User: One phenylalanine stands out in this site on the nucleotide modification associated domain-containing protein from Blattabacterium cuenoti. How does my 63-residue minibinder meet it?

Target: MDLIFEKCKKLFLEKLEDYDLSWIFLKENSIIDQIFIKIFRIKNIKIKKSQSVIEEEIIDTYIDIINYIIILLIKLYVKKKQMEKVINHNNIINLYNKKVEVIKNCMKNNLYKKKFSSIEDLFKEISYLKNHKEIFFSYEKLKKVLLIILKGTLKLLENKK

Starting binder: DPELDRFAAARFRRFRRELRRTKDPRERRKIFRRMRFMIRVLAREGYDPAVIEILRRLFRALQ

Predicted complex (target, then binder):
């Protein structure tokens, strides 16, 4: 679990250096679309069978999904707290670290038991979110669905599925 | 969204201030790349075309 989050943070910091805070201007549905595309990519990769290259690409794709969800959670928090004007690299890194700690605690805590046995289960969840725009009008509903997808993603990656 | 347009303009002005303070050509090129990328994201996300065109014109004038 900690190795997964180390990879996620390394990639997040690289993107922050390259693109600054431009991800703030990505609309919520654009981020959801990227998560959907990445989940769909994993489904397609599993049809193709070149063992070592495919495994690395799947791991990297899961890392991308995790970071897109964390970025969206940060965006929702920043919007709710009306913090857009005070955002800089340092407080975004602090927010990222705080979100990771909350997620780690949620993973230890068996509060939500939705079983994710395969990438198909993630695909169902993200497809549901894409098709139910009413969820986007509730911070609490959207946050909950995102945390469910994130937990499922982490479980699949940890179990190499 | 007028609030997001104002935020984009504020971020662009912040980049301009960074350029005024930055002498190193390598660091200046990095700031230009970040500004260009921000404008590309705004265009792809369907922000107000008039605001995007103003930012493009201001960006060209800085080069």
């Amino acid at each position: 679990m900690d190795l997964i989050f180390e990879k996620c943070k390394k990639l997040f910091l690289e993107k922050l250096e390259d693109y600054d805070l431009s991800w703030i201007f990505l609309k919520e549905n654009s981020i959801i679309d990227q998560i959907f595309i990445k989940i769909f990519r994993i489904k397609n990769i599993k049809i193709k069978k070149s063992q070592s290259v495919i495994e690395e690409e799947i791991i990297d794709t899961y890392i991308d999904i995790i970071n897109y969800i964390i970025i969206l959670l940060i965006k929702l928090y920043v919007k709710k707290k009306q913090m857009e004007k005070v955002i800089n690299h340092n407080n975004i890194i602090n927010l990222y670290n705080k979100k990771v700690e909350v997620i780690k605690n949620c993973m230890k805590n068996n509060l939500y038991k939705k079983k994710f046995s395969s990438i198909e289960d993630l695909f169902k969840e993200i497809s549901y979110l894409k098709n139910h725009k009413e969820i986007f009008f509730s911070y609490e509903k959207l946050k909950k669905v995102l945390l469910i997808i994130l937990k499922g993603t982490l479980k699949l990656l940890e179990n190499k599925k | 969204d007028p609030e997001l347009d104002r935020f984009a303009a504020a971020r662009f002005r912040r980049f301009r201030r960074e350029l005024r303070r930055t002498k190193d050509p390598r660091e200046r090129r990095k700031i230009f790349r970040r500004m260009r990328f921000m404008i590309r994201v705004l265009a792809r996300e369907g922000y107000d075309p008039a605001v995007i065109e103003i930012l493009r014109r201001l960006f060209r004038a800085l080069q």

Reply: That is target F25, on a helix. The binder surrounds it with F7, A8 and R11 from helix 1, M38, V41 and L42 from helix 2, and loop residue Y47. To one side, binder R11 forms a salt bridge with target D20, while K30 and R34 pair with target E17. To the other, binder E45 meets target L26, K27 and S30. All structures and binding effects here are computed rather than measured.

User: With E45I, in helix 2, is the binder predicted to become less sticky toward the target?

Reply: Yes, far less sticky. E45 rests against target L26 and hydrogen-bonds to the K27 backbone and to S30. Isoleucine's side chain cannot make hydrogen bonds, which may explain why this candidate has no reliable modelled pose. The start remains the current lead.

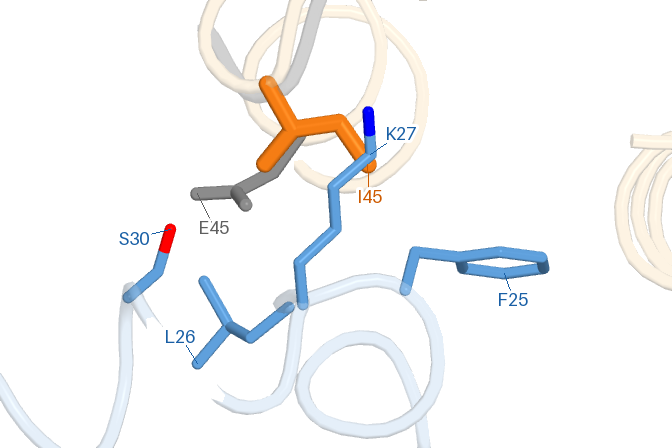
E45I overlaid on the earlier pose near target F25, L26, K27 and S30, with the old side chain gray, the new one orange and target residues blue. Here and below, any dashes link polar atoms that lie close in one sampled model; the text follows the consensus of the predictions, so the two can differ.

User: Tell me if F37L, L42F and Y47F together compromise predicted binding.

Reply: Yes, severely, and no dependable pose emerges. In helix 2, F37 lies against target Y19 and S22, and L42 against F25. Y47 both touches F25 and hydrogen-bonds to its backbone. Shrinking one contact, crowding another or removing the tyrosine hydroxyl could each be responsible. None is kept.

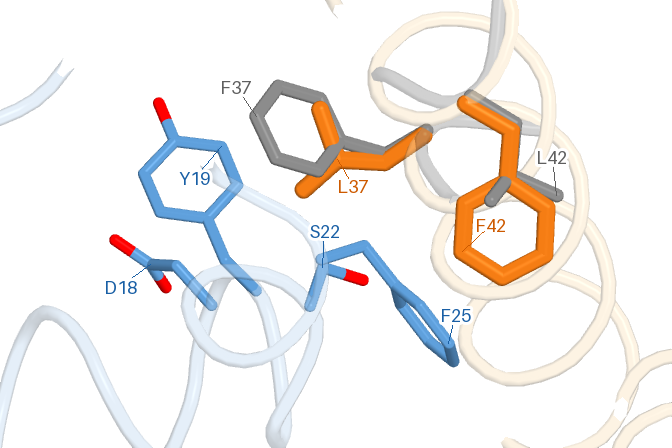
F37L and L42F overlaid on the earlier pose near target D18, Y19, S22 and F25.

User: What is the expected affinity change for F15R, in helix 1?

Reply: A decrease, so F15 stays. Its ring lies against target D20. Arginine makes a salt bridge there instead, and binder R11 gains contact with target L21. Since R11 already pairs with D20 in the current lead, a second positive charge may not repay the lost packing.

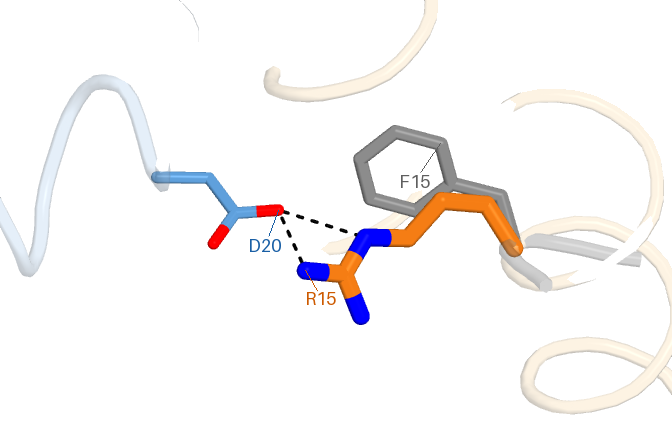
F15R beside target D20.

User: Up, down, or flat: predicted binding after A10R, in helix 1?

Reply: Up, and this becomes the current lead. Alanine has no lasting target contact, while the longer arginine just grazes target E84 and K85. Binder F7 also picks up target I87, though R11 loses F25. The gain may reflect a small resettling of the helix, since the new arginine's own contacts are faint.

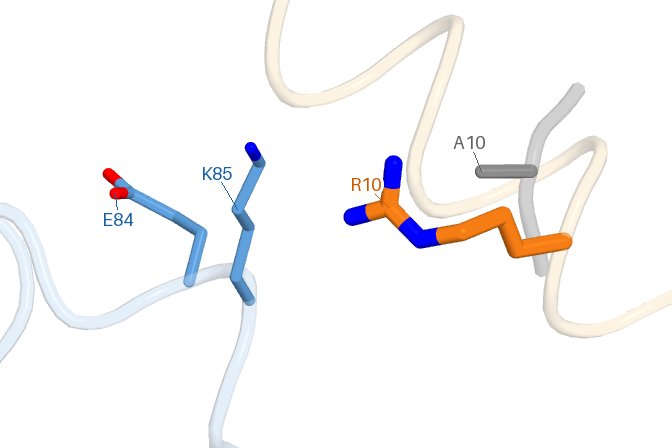
A10R near target E84 and K85.

User: Does F37H, in helix 2, make the modelled binder less sticky?

Reply: No, stickier, and H37 is carried forward. Histidine keeps the contact with target Y19 but gives up S22. Elsewhere, binder R10 settles against target K85 and R11 against L21, while V41 loses L26. A smaller, more polar ring plausibly suits this polar patch, though the contacts alone don't establish why.

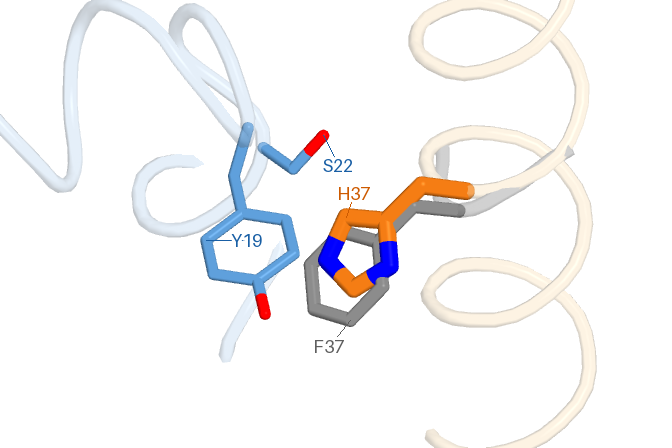
F37H beside target Y19 and S22.

User: Tell me if R10E, L42Y and E45W compromise expected binding.

Reply: Yes, badly, leaving no trustworthy pose, so the current lead stands. The candidate reverses the charge of a helix 1 residue touching target K85, puts a larger ring beside F25, and replaces the glutamate that bonds to K27 and S30. Losing E45 is a suspect, given E45I, but the effects can't be separated.

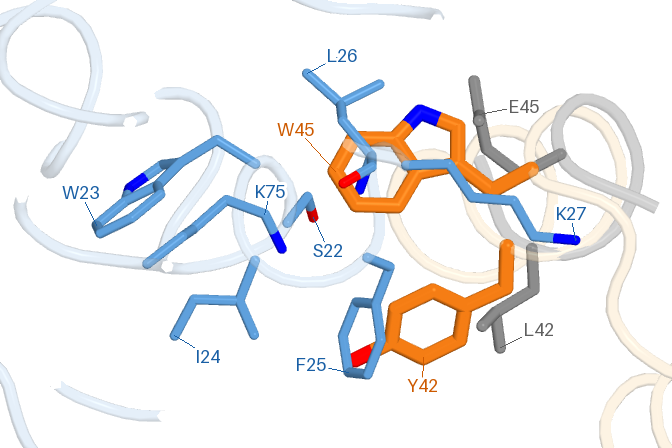
E45W and L42Y overlaid on the earlier pose near target F25, L26 and K27.

User: What affinity change is expected for L4I, F7V and F15L, all in helix 1?

Reply: A decrease, and they are dropped. I4 contacts target F25 more firmly than L4 does, but V7 reaches only F25, whereas F7 also covers I24 and I87. L15 merely brushes D20. Binder V41 regains target L26, and a like-charge approach between binder E3 and target E84 disappears. Losing the two rings probably outweighs those benefits.

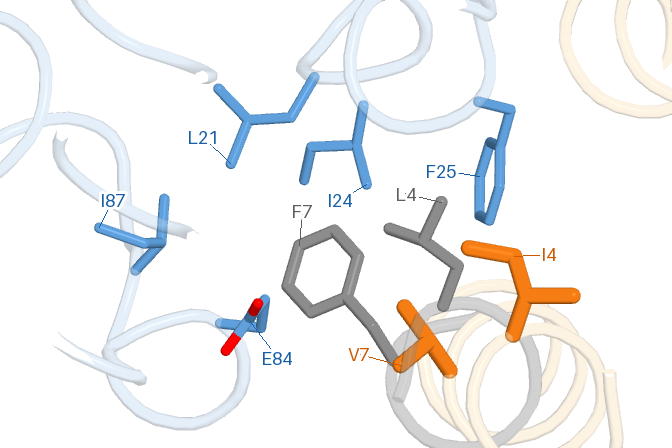
F7V and L4I near target I24, F25, E84 and I87.

User: Up, down, or flat: computed binding after R33H, I54L and L58Q?

Reply: Up, and all three join the current lead. In helix 2, R33 has no steady partner, whereas H33 lies against target Y19. Binder V41 also recovers L26. Positions 54 and 58, in helix 3, make no sustained target contact before or after. The ring contact is the likeliest explanation, but it isn't isolated.

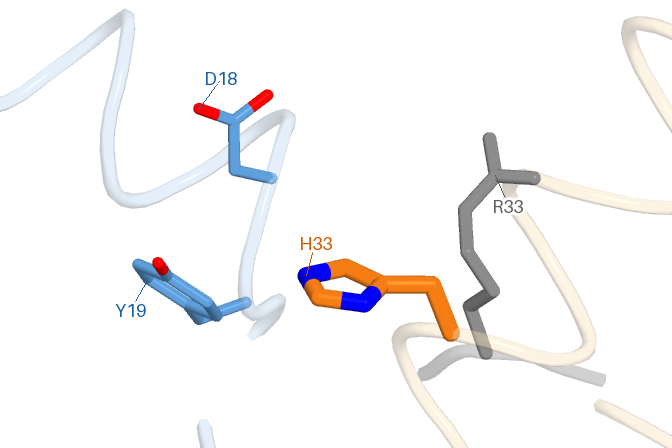
R33H near target D18 and Y19.

User: With E3Y, F15A and E45K, is the binder predicted to be less sticky?

Reply: Yes, much less, with no convincing pose, and none is retained. In helix 1, E3 touches target E84 and F15 covers D20. Alanine removes that ring, while lysine at 45 cannot accept hydrogen bonds as glutamate does and brings positive charge toward target K27. Several losses may add together.

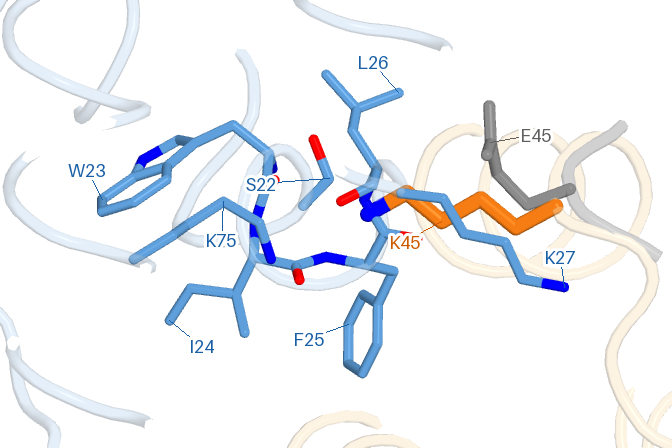
E45K overlaid on the earlier pose near target F25, L26 and K27.

User: Tell me if E45Y alone compromises modelled binding.

Reply: Yes, heavily, so E45 stays. Tyrosine still lies against target L26, K27 and S30, but the hydrogen bonds are gone, and binder V41 loses L26. Together with E45I, this suggests that filling the space is no substitute for glutamate's polar contacts.

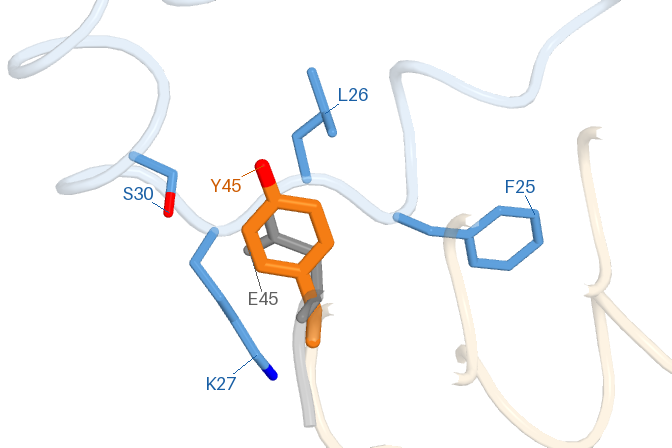
E45Y near target F25, L26, K27 and S30.

User: What is the expected affinity change for A8R, R10I and R34I?

Reply: A large decrease, without a reliable pose, so the current lead holds. A8 sits against target F25, where arginine may not fit. R10 only skims E84 and K85 in the current lead. R34, in helix 2, touches D20 and engages E17 through a salt bridge and a backbone hydrogen bond, neither available to isoleucine's side chain. No single mutation can be blamed.

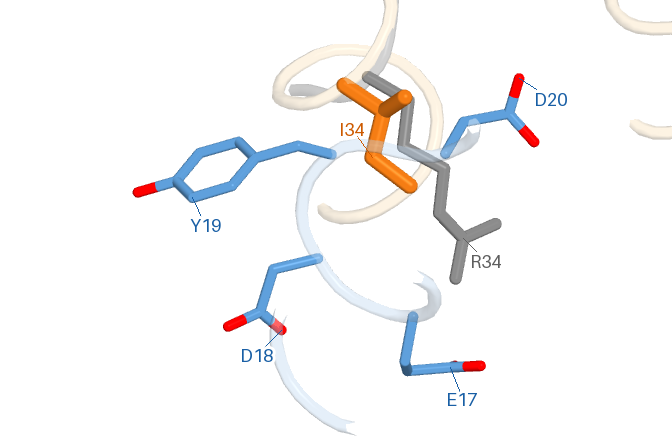
R34I overlaid on the earlier pose near target E17, D18, Y19 and D20.

User: Up, down, or flat: predicted binding after E3Q, A9H and R34Y?

Reply: Up, making this the current lead. Y34 gives up the salt bridge but keeps a hydrogen bond to the target E17 backbone and spreads across E17, D18, Y19 and D20. Binder H33 gains a bond to the D18 backbone, while V41 loses L26. Q3 still touches target E84, now without a like charge, and position 9, also in helix 1, stays clear of the target. Broader packing and reduced repulsion could both contribute.

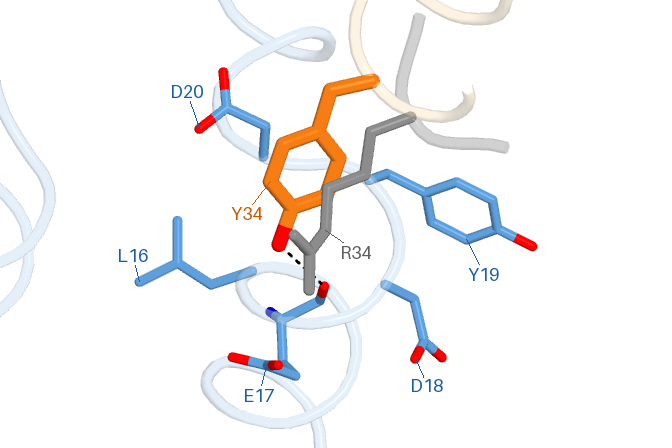
R34Y near target L16, E17, D18, Y19 and D20.

User: Do P2A, K23S and I52T make the modelled binder less sticky?

Reply: No, about equally sticky, and they aren't adopted. They lie in helix 1, a loop and helix 3, respectively. None holds a contact with the target before or after mutation, which fits the unchanged prediction.

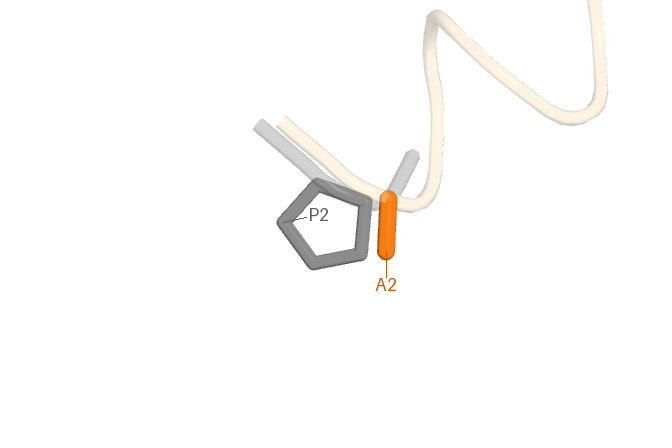
P2A, with no target residue close enough to draw.

User: Tell me if R13G, H33R and R40M compromise predicted binding.

Reply: Yes, they weaken it, and the current lead stays. R33 preserves the hydrogen bond to the target D18 backbone but loses histidine's packing against Y19. Positions 13 and 40 have no steady target contact either way, though glycine could destabilize helix 1. The result fits a useful ring at 33 without proving it.

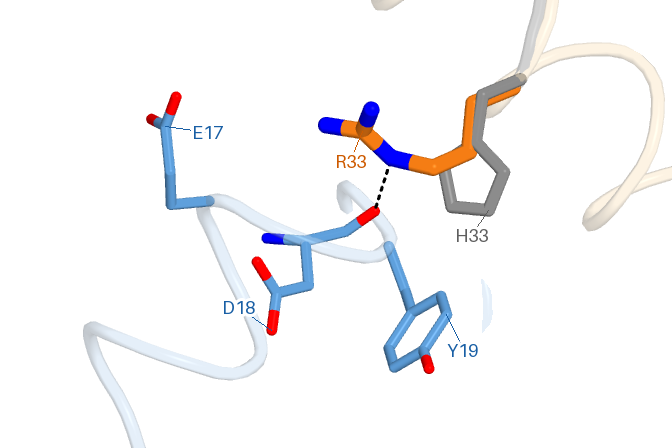
H33R near target E17, D18 and Y19.

User: What is the expected affinity change for F7Y, in helix 1?

Reply: A large decrease, so F7 is retained. Tyrosine still touches target I24 and F25 but trades I87 for E84. Binder Q3 loses E84, and H33 loses Y19. The added hydroxyl probably suits this greasy patch poorly and shifts how the binder sits.

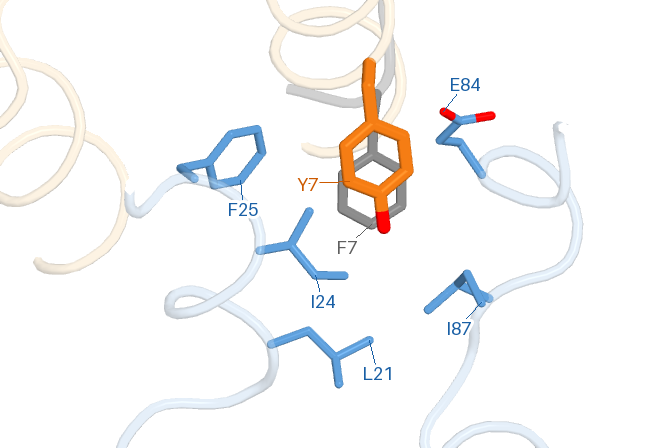
F7Y near target I24, F25, E84 and I87.

User: Up, down, or flat: computed binding after A8V, in helix 1?

Reply: Sharply down, with no credible pose, so A8 stays. Its methyl group lies directly against target F25. Branched valine probably needs more room than exists there, which would also fit the loss with the candidate containing A8R.

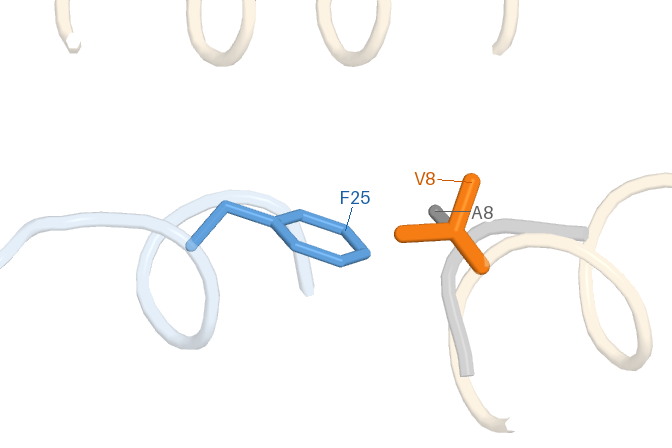
A8V overlaid on the earlier pose beside target F25.

User: Which design is best overall, and what does this target want?

Reply: The best carries E3Q, A9H, A10R, R33H, R34Y, F37H, I54L and L58Q. Its modelled interface is confident, and it is predicted to bind far better than the start.

Final binder: DPQLDRFAHRRFRRFRRELRRTKDPRERRKIFHYMRHMIRVLAREGYDPAVIELLRRQFRALQ

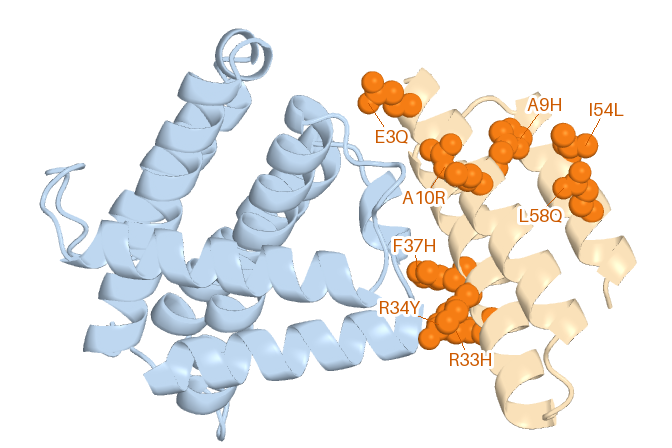
The final complex, with the target pale blue, the binder pale orange and side chains that differ from the start as orange spheres.

The predictions favor a snug, nonpolar enclosure for target F25: phenylalanine at binder position 7, also reaching I24 and I87, and little alanine at 8. M38, V41, L42 and Y47 complete it, though none is varied alone. Beside it, they favor glutamate at 45, hydrogen-bonding to the target K27 backbone and S30.

Along target E17 to S22, they favor rings that can also hydrogen-bond: histidine at 37, which bonds to S22 in the final model, and, on evidence from combined mutations, histidine at 33 and tyrosine at 34. Binder F15 covers target D20, R11 and K30 keep their salt bridges to D20 and E17, and R10 reaches K85 at the edge.

The predictions argue against extra bulk at 8, a hydroxyl on the ring at 7, replacing E45, and trading the ring at 15 for another salt bridge.